Side-chain replacements in an antibody Fv against a Streptomyces acyl carrier protein

The binder covers a mostly helical face of a Streptomyces acyl carrier protein, where exposed isoleucine and valine side chains form a hydrophobic patch bordered by polar, often acidic, residues. All structures and binding outcomes described here are computed predictions, and none is an experimental measurement.

Target sequence: MSARATQSLIDVYREITHLAADADVDLDAPLSDTLHWDSVSQIELIVNAEELYGVRLGEADIRDCRTLGDFIASVERRADAG

Starting Fv: VH: QVQLVQSGAEVKKPGSSVKVSCKASGGSLSFYFISWVRQAPGQGLEWMGWIFPHIGFINYAQKFQGRVIITADESSNTAYMELNSLKSEDTAVYYCAKDTQELPLPFIDQEDLDEDIWGQGTMVTVSS VL: DIVLTQTPLSLPVSLGDQASISCRSSQSVLDKNGDNQLHWYLQKPGQSPKLLIYKASNRASGVPDRFSGSGSGTDFTLKISRVEAEDLGVYFCSQLLPDTPITFGAGTKLELK

This is the structural model for those sequences.
Amino acid sequence: MSARATQSLIDVYREITHLAADADVDLDAPLSDTLHWDSVSQIELIVNAEELYGVRLGEADIRDCRTLGDFIASVERRADAG
Amino acid sequence: QVQLVQSGAEVKKPGSSVKVSCKASGGSLSFYFISWVRQAPGQGLEWMGWIFPHIGFINYAQKFQGRVIITADESSNTAYMELNSLKSEDTAVYYCAKDTQELPLPFIDQEDLDEDIWGQGTMVTVSS
Amino acid sequence: DIVLTQTPLSLPVSLGDQASISCRSSQSVLDKNGDNQLHWYLQKPGQSPKLLIYKASNRASGVPDRFSGSGSGTDFTLKISRVEAEDLGVYFCSQLLPDTPITFGAGTKLELK
């Protein structure tokens, strides 16, 4: 697991959601309640995570992620398993 | 440059099914929204659904929900559209097309909007 | 669904005329990034549609500069400054907003008088 990859993913999230570059990010906020969140946002986040962590994510890795925190945890599990 | 080549024309009886293929060459279809659009003779364009193959995300038009199955096979670089329970009003040319919508992925080529990427069309005729 | 209303449905012209085609959407097609997801296509007889204008005002590769698009939000216009024979056919507008069904206008047939 890379702390640098996790920080870069949070920066991607800030860009997707139009937050300031240093905004506090609530990892427990539901993605469904997030301003500007749509299918394109979800695809952006997933593909960026694959690049940043060097993994391929499957449907099972994504299915139950309700928050950004859930997603980060899932990606980290995939990266550790590899 | 990506090109989309579709399977050949089909003549079908009412109540049967058709499966149209759309093979990409000159690039991968994995990171594009691939749409299926049909056009009845002398009529306008009607969107049926799209797939984003890399993740397998699919969206169906409500009119076709339950009758259409859209899939993709990344290993063969081919998308598929299957329409079930065919009726005479399903007689149309069926197109696959790369969606013009960009996906902002800086490590993947994002500037492909000015490319004309539609398949050649597949005529499906439904008659008794 | 976002309804796209094109006017006129038929546009008879002489070669060299200026032509103008309207597309009005039932709701805004502005996306989260400030881009109008409204696109124009030309379909010639027996051919697949071809992209002319994307995001309201950008010409696709190989499209002559006599074609221009304008508009924002709900009201969009395609103009041809000087119609040539290869411009004849049916013009469609389309919208591609995320998480809405993709829709098309009914088409405008550009034809000789």

Binder residues carry the label VH or VL, and unlabelled residues belong to the target. Numbering is sequential along each chain and follows no antibody scheme. Each candidate is made from, and compared with, the running best, initially the starting Fv.

1. The candidate is VH p.Phe52Tyr + p.His54Trp + p.Gln101Tyr + p.Pro104Lys. In CDR-H2, VH Phe52 rests on Ile43 and VH His54 hydrogen-bonds to Glu50 and Arg56; in CDR-H3, VH Gln101 grazes Val40 and VH Pro104 lies against Glu44. The combination comes out far behind in the prediction. VH Tyr52 reaches Val47 and VH Lys104 forms a salt bridge with Glu15, but VH Trp54 lacks the backbone hydrogen bond to Arg56, and VH Leu103 leaves Ile43. The added bulk may unseat both loops, although no single replacement can be blamed.

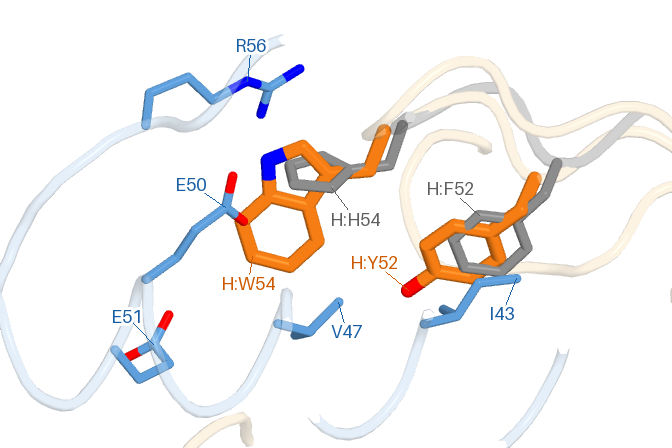
VH p.His54Trp and p.Phe52Tyr near Ile43, Val47, Glu50 and Arg56, with old side chains gray, new ones orange and target residues blue. Throughout, dashed lines are the polar contacts of just the one model drawn; the text counts only contacts that most of the models share.

2. VH p.Phe52Gly removes the CDR-H2 ring that rests on Ile43. In the prediction it comes out far behind the running best. The complex cannot be placed reliably, so its contacts are unknown. Lost hydrophobic cover and a more flexible loop are both plausible causes.

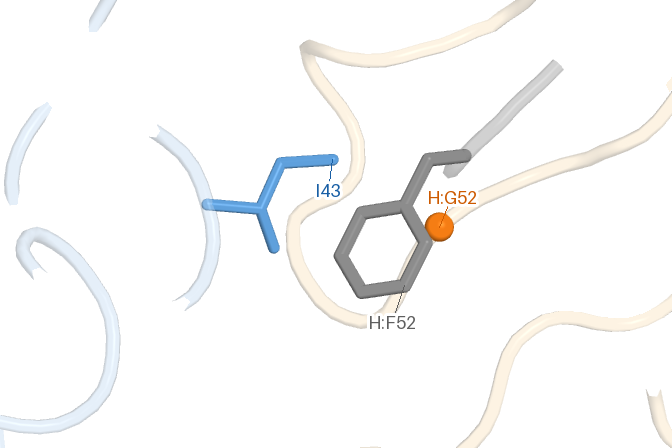
VH p.Phe52Gly with target Ile43.

3. VL p.Asp99Met replaces a CDR-L3 aspartate that hydrogen-bonds to the side chain and backbone of Ser39 while lying close to the like-charged Asp38. This candidate comes out far behind in the prediction. Methionine touches both residues but makes neither hydrogen bond, suggesting that these bonds are worth more than relief from charge repulsion.

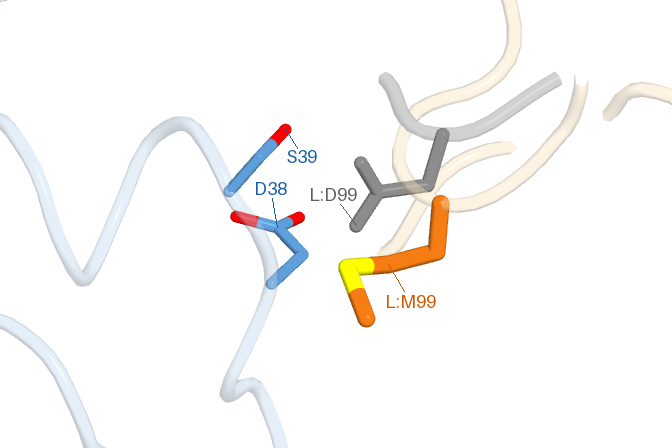
VL p.Asp99Met beside target Asp38 and Ser39.

4. VH p.Phe31Trp enlarges a CDR-H1 ring that contacts Val47. The prediction puts it about level with the running best, and it is not kept. Tryptophan retains that contact and VH Phe57 gains one with Ile62, but the larger ring finds no new partner and apparently adds little.

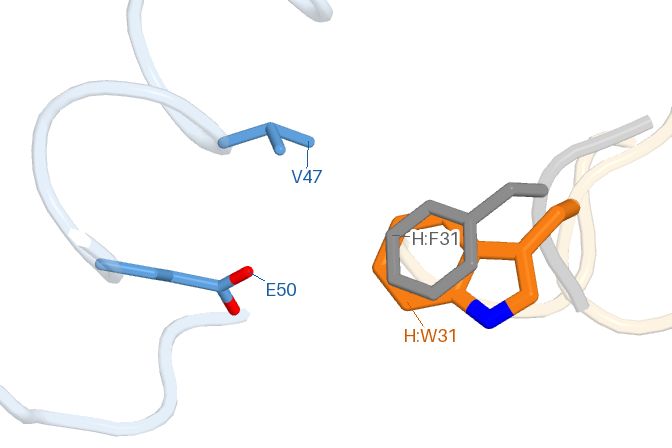
VH p.Phe31Trp with target Val47 and Glu50.

5. VH p.His54Glu changes the histidine that lies against Glu50 and Arg56 and hydrogen-bonds to both. It comes out roughly even in the prediction, so the running best stands. Glutamate keeps the backbone bond to Arg56 and adds a salt bridge there, but trades the Glu50 bond for a close like charge. The effects may cancel.

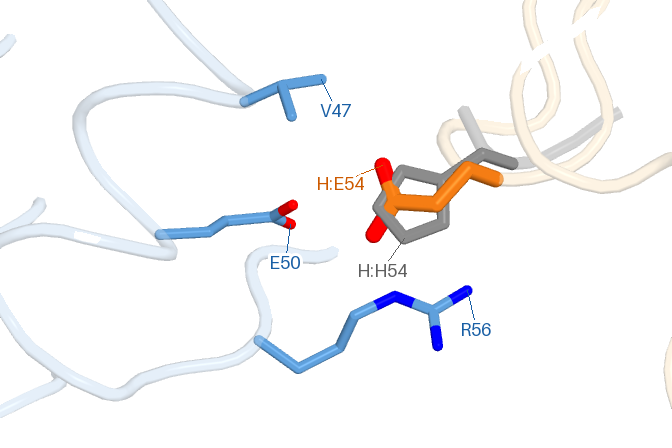
VH p.His54Glu with target Val47, Glu50 and Arg56.

6. VH p.Ile55Phe puts a ring where a CDR-H2 isoleucine meets Ile43 and Ile46. The candidate comes out behind in the prediction. Phenylalanine extends to Val47 and Glu50 as well, while VH Phe57 loses Gln42 and VH Phe107 loses Asn48. The ring may gain its contacts at the expense of the surrounding fit.

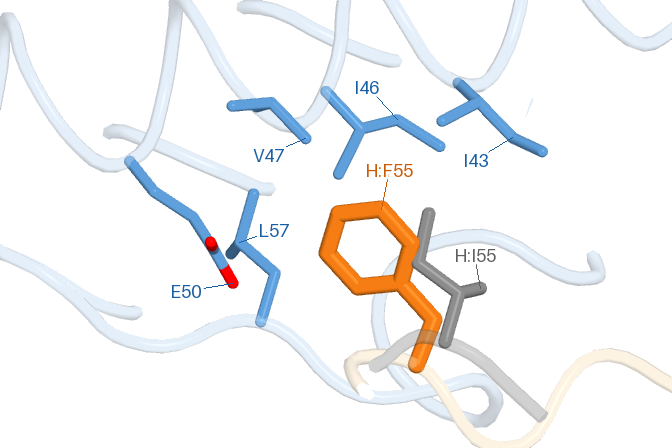
VH p.Ile55Phe among target Ile43, Ile46, Val47 and Glu50.

7. VL p.Leu96Ile alters a CDR-L3 residue with no persistent target contact. It comes out ahead in the prediction and becomes the running best. Isoleucine has no lasting contact either, so the interface offers no direct explanation; branching nearer the backbone might help shape the loop.

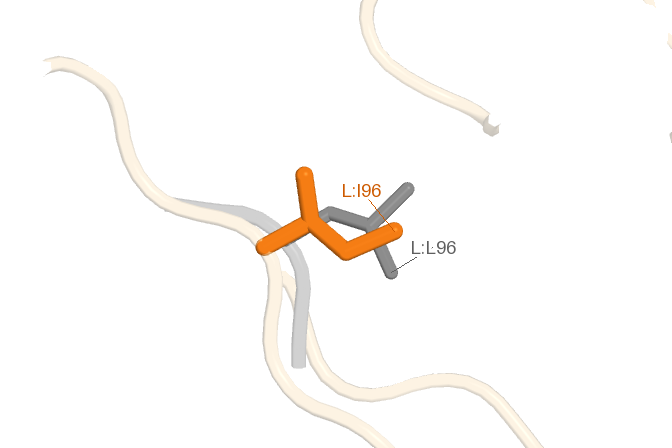
VL p.Leu96Ile, with no target residue close enough to draw.

8. The candidate is VH p.Phe31Tyr + p.His54Arg + p.Gln110Ile + p.Asp112Asn. VH Phe31 touches Val47, VH His54 bonds to Glu50 and Arg56, and the two CDR-H3 residues have no stable target partner. The set comes out ahead in the prediction, and all four replacements are carried forward. VH Tyr31 stays on Val47, while VH Arg54 forms a salt bridge with Glu50 and keeps the backbone bond to Arg56 despite their like charges. Packing also shifts: VH Trp50 gains Ile43 as VH Ile55 moves from it to Val47. The salt bridge may help, but no replacement is tested alone.

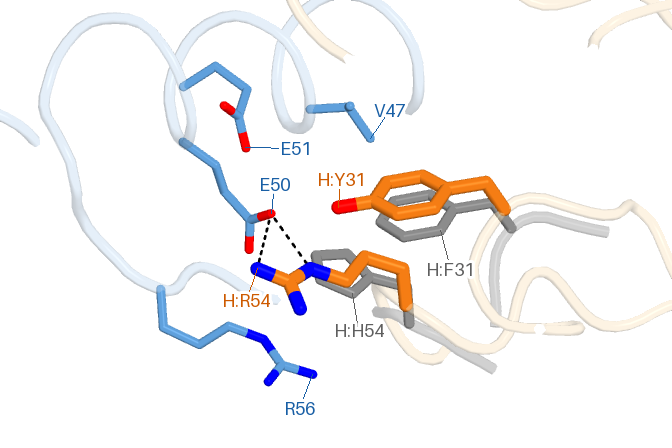
VH p.His54Arg and p.Phe31Tyr with target Val47, Glu50, Glu51 and Arg56.

9. VH p.Leu29Ile changes a CDR-H1 residue that makes no sustained contact with the target. In the prediction, it comes out behind. Isoleucine likewise has no partner, yet VH Ile55 loses a backbone-to-backbone hydrogen bond with Glu59, and VH Phe57 leaves Ser39. The leucine may support CDR-H2 from within the domain.

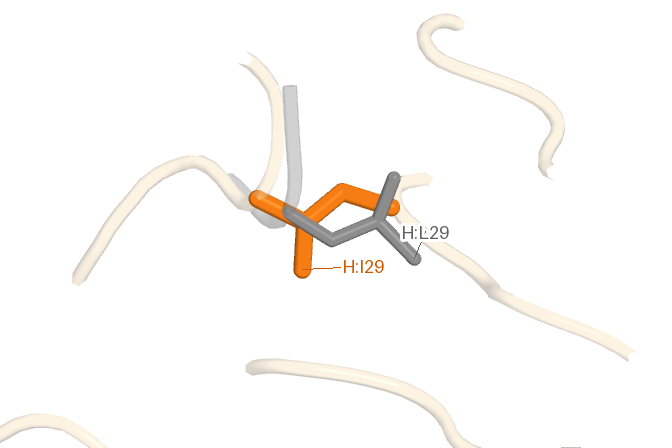
VH p.Leu29Ile, with no target residue within drawing range.

10. VH p.Phe57His replaces the CDR-H2 ring that now lies across Ser39, Gln42, Ile43 and Glu59. The result is far behind in the prediction. Histidine keeps only Ile43, and the neighbouring backbone bonds to Arg56 and Glu59 disappear. A smaller, more polar ring seems unable to hold the loop in place.

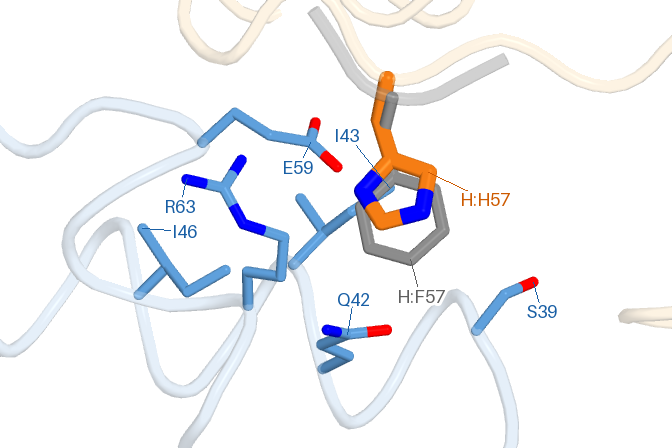
VH p.Phe57His with target Ser39, Gln42, Ile43 and Glu59.

11. The candidate is VH p.Tyr31Phe + p.Phe52Tyr + p.Leu103Arg + VL p.Asp99Glu. VH Tyr31 contacts Val47, VH Phe52 covers Ile43 and Val47, VH Leu103 meets Ile43 and Glu44, and VL Asp99 bonds to Ser39. Together they come out far behind in the prediction. Both altered rings lose Val47, VH Arg103 only brushes Glu44, and VL Glu99 loses Ser39 while remaining near Asp38. Poorer hydrophobic cover and missing hydrogen bonds probably both contribute.

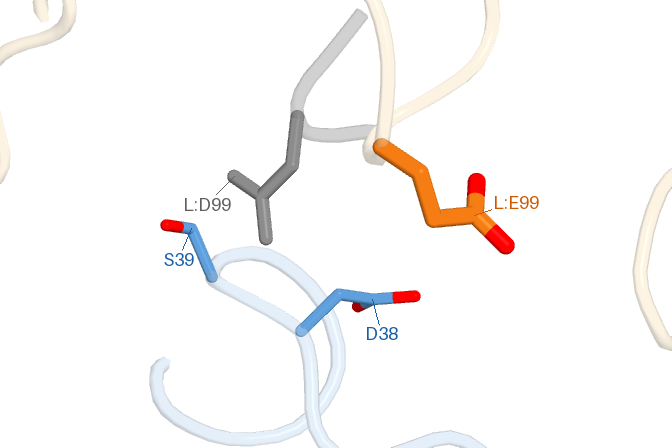
VL p.Asp99Glu beside target Asp38 and Ser39.

12. The candidate is VH p.Ile55Pro + p.Pro104Gly + p.Pro106Thr + VL p.Asp99Ser. VH Ile55 touches Ile46, Val47 and Gly58 and bonds to the Glu59 backbone, VH Pro104 meets Glu44, VH Pro106 skims Asn48, and VL Asp99 holds Ser39. The prediction places it far behind. VH Gly104 and VH Thr106 gain hydrogen bonds, including to Asn48, but VH Pro55 keeps only Ile46 and VL Ser99 disengages. Proline lacks a backbone NH and serine has a short reach, which may explain these losses.

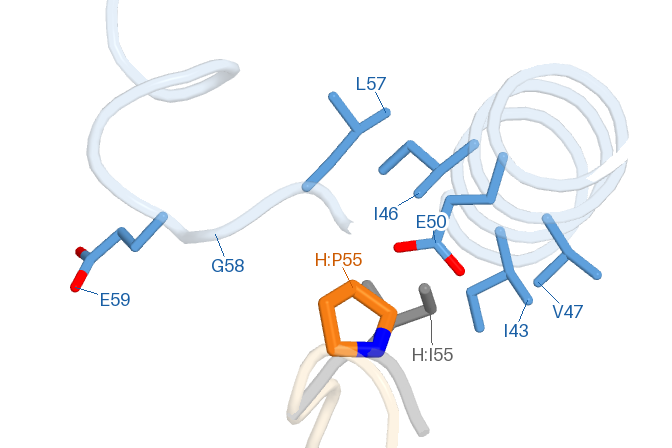
VH p.Ile55Pro with target Ile46, Val47, Gly58 and Glu59.

13. VH p.Phe57Arg exchanges the ring over Ser39, Gln42, Ile43 and Glu59 for a flexible cation. It comes out far behind in the prediction. Arginine hydrogen-bonds to Gln42 and forms a salt bridge with Glu59, but the Ser39 contact goes, as does the backbone bond from VH Arg54 to Arg56. The new polar interactions apparently cannot make up for the ring's fit.

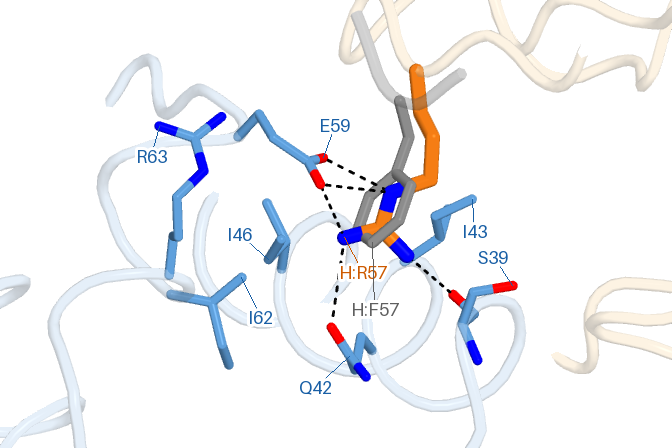
VH p.Phe57Arg with target Ser39, Gln42, Ile43 and Glu59.

14. The candidate is VH p.Tyr31Leu + p.Gly56Ala + p.Phe57Asp + p.Leu103Phe. VH Tyr31 touches Val47, VH Gly56 grazes Glu59, VH Phe57 covers Ser39, Gln42, Ile43 and Glu59, and VH Leu103 meets Ile43 and Glu44. This set comes out far behind in the prediction. No dependable binding geometry emerges. An aspartate facing Ile43 and Glu59 is a plausible liability, though its effect is not isolated.

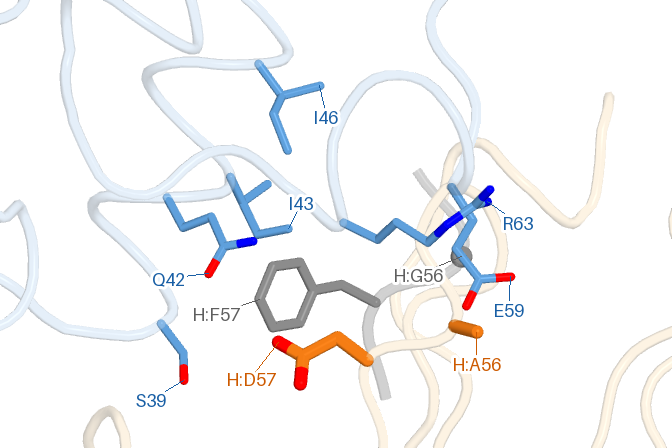
VH p.Phe57Asp and p.Gly56Ala with target Ser39, Gln42, Ile43 and Glu59.

15. VH p.Phe57Tyr adds a hydroxyl to the ring contacting Ser39, Gln42, Ile43 and Glu59. In the prediction it falls far behind the running best. Tyrosine hydrogen-bonds to Gln42 and keeps Ile43 but loses Ser39 and Glu59, and VH Ile55 no longer bonds to the Glu59 backbone. Accommodating even one extra polar group seems to displace the loop.

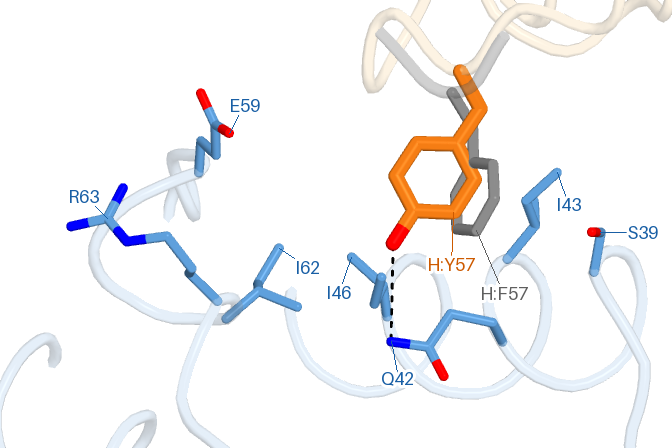
VH p.Phe57Tyr with target Ser39, Gln42, Ile43 and Glu59.

16. The candidate is VH p.Ile55Tyr + p.Phe57His + p.Phe107Gln + VL p.Lys32Asn. VH Ile55 and VH Phe57 span the hydrophobic patch and Glu59, and VH Phe107 covers Asn48, Glu51 and Leu52. VL Lys32, in CDR-L1, hydrogen-bonds to Ser41 and the Ile16 backbone. The combination comes out far behind in the prediction. VH Tyr55 spreads widely and bonds to Glu50, but VH His57 loses Ser39 and Glu59, VH Gln107 and VL Asn32 scarcely reach the target, and the VH Arg54 salt bridge breaks. Losses across several loops probably outweigh one local gain.

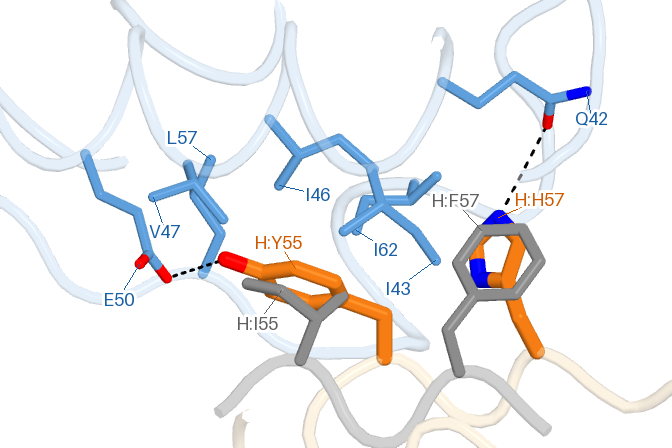
VH p.Ile55Tyr and p.Phe57His with target Gln42, Ile43, Ile46, Val47 and Glu50.

17. VH p.Leu103Phe enlarges the CDR-H3 side chain against Ile43 and Glu44. It comes out behind in the prediction. The ring keeps both contacts and adds Val40, while VL Lys32 exchanges its bond to the Ile16 backbone for a salt bridge with Glu44. Crowding is possible, but the contacts do not clearly explain the result.

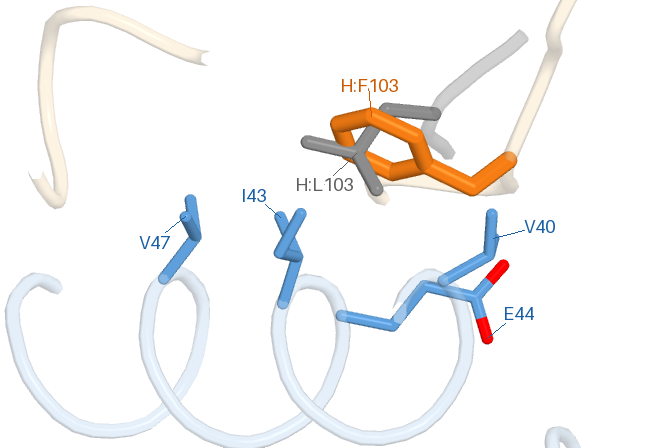
VH p.Leu103Phe with target Val40, Ile43, Glu44 and Val47.

The overall best is candidate 8, which carries VH p.Phe31Tyr + p.His54Arg + p.Gln110Ile + p.Asp112Asn + VL p.Leu96Ile. It comes out ahead of the starting Fv in the prediction, and its interface is modelled with moderate confidence.

Final Fv: VH: QVQLVQSGAEVKKPGSSVKVSCKASGGSLSYYFISWVRQAPGQGLEWMGWIFPRIGFINYAQKFQGRVIITADESSNTAYMELNSLKSEDTAVYYCAKDTQELPLPFIDIENLDEDIWGQGTMVTVSS VL: DIVLTQTPLSLPVSLGDQASISCRSSQSVLDKNGDNQLHWYLQKPGQSPKLLIYKASNRASGVPDRFSGSGSGTDFTLKISRVEAEDLGVYFCSQILPDTPITFGAGTKLELK

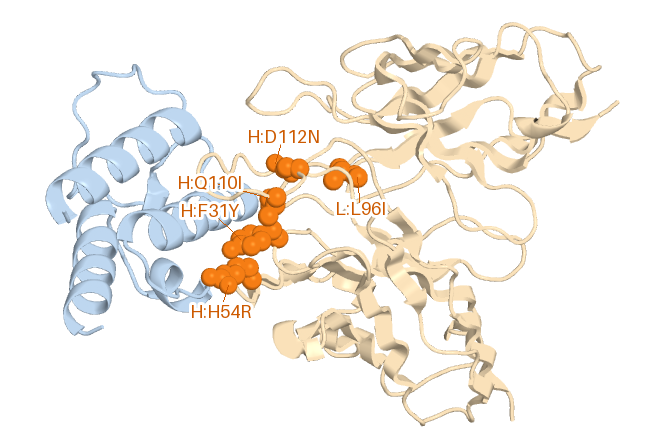
The final complex, with the target pale blue, the binder pale orange and side chains that differ from the start as orange spheres.

The predictions favor closely fitted hydrophobic cover over Ile43, Ile46 and Val47. VH position 57 prefers phenylalanine to histidine, arginine or tyrosine, and VH position 52 does much better with its phenyl ring than with glycine. VH Ile55 and VH Leu103 both outperform phenylalanine, even though the ring touches more of the target. VH position 31 accepts different aromatic residues.

Around this patch, the predictions favor well-placed hydrogen bonds, notably from VL Asp99 to Ser39 despite the nearby Asp38. The best design also has CDR-H2 backbone bonds to Arg56 and Glu59, VL Lys32 at Ser41, and VH Phe107 over Asn48, Glu51 and Leu52. VH position 54, between Glu50 and Arg56, appears to tolerate either charge. Residues without direct contact matter too, with isoleucine preferred at VL position 96 and leucine at VH position 29. The replacements to avoid are those that add bulk or a polar contact at the cost of existing packing and hydrogen bonds.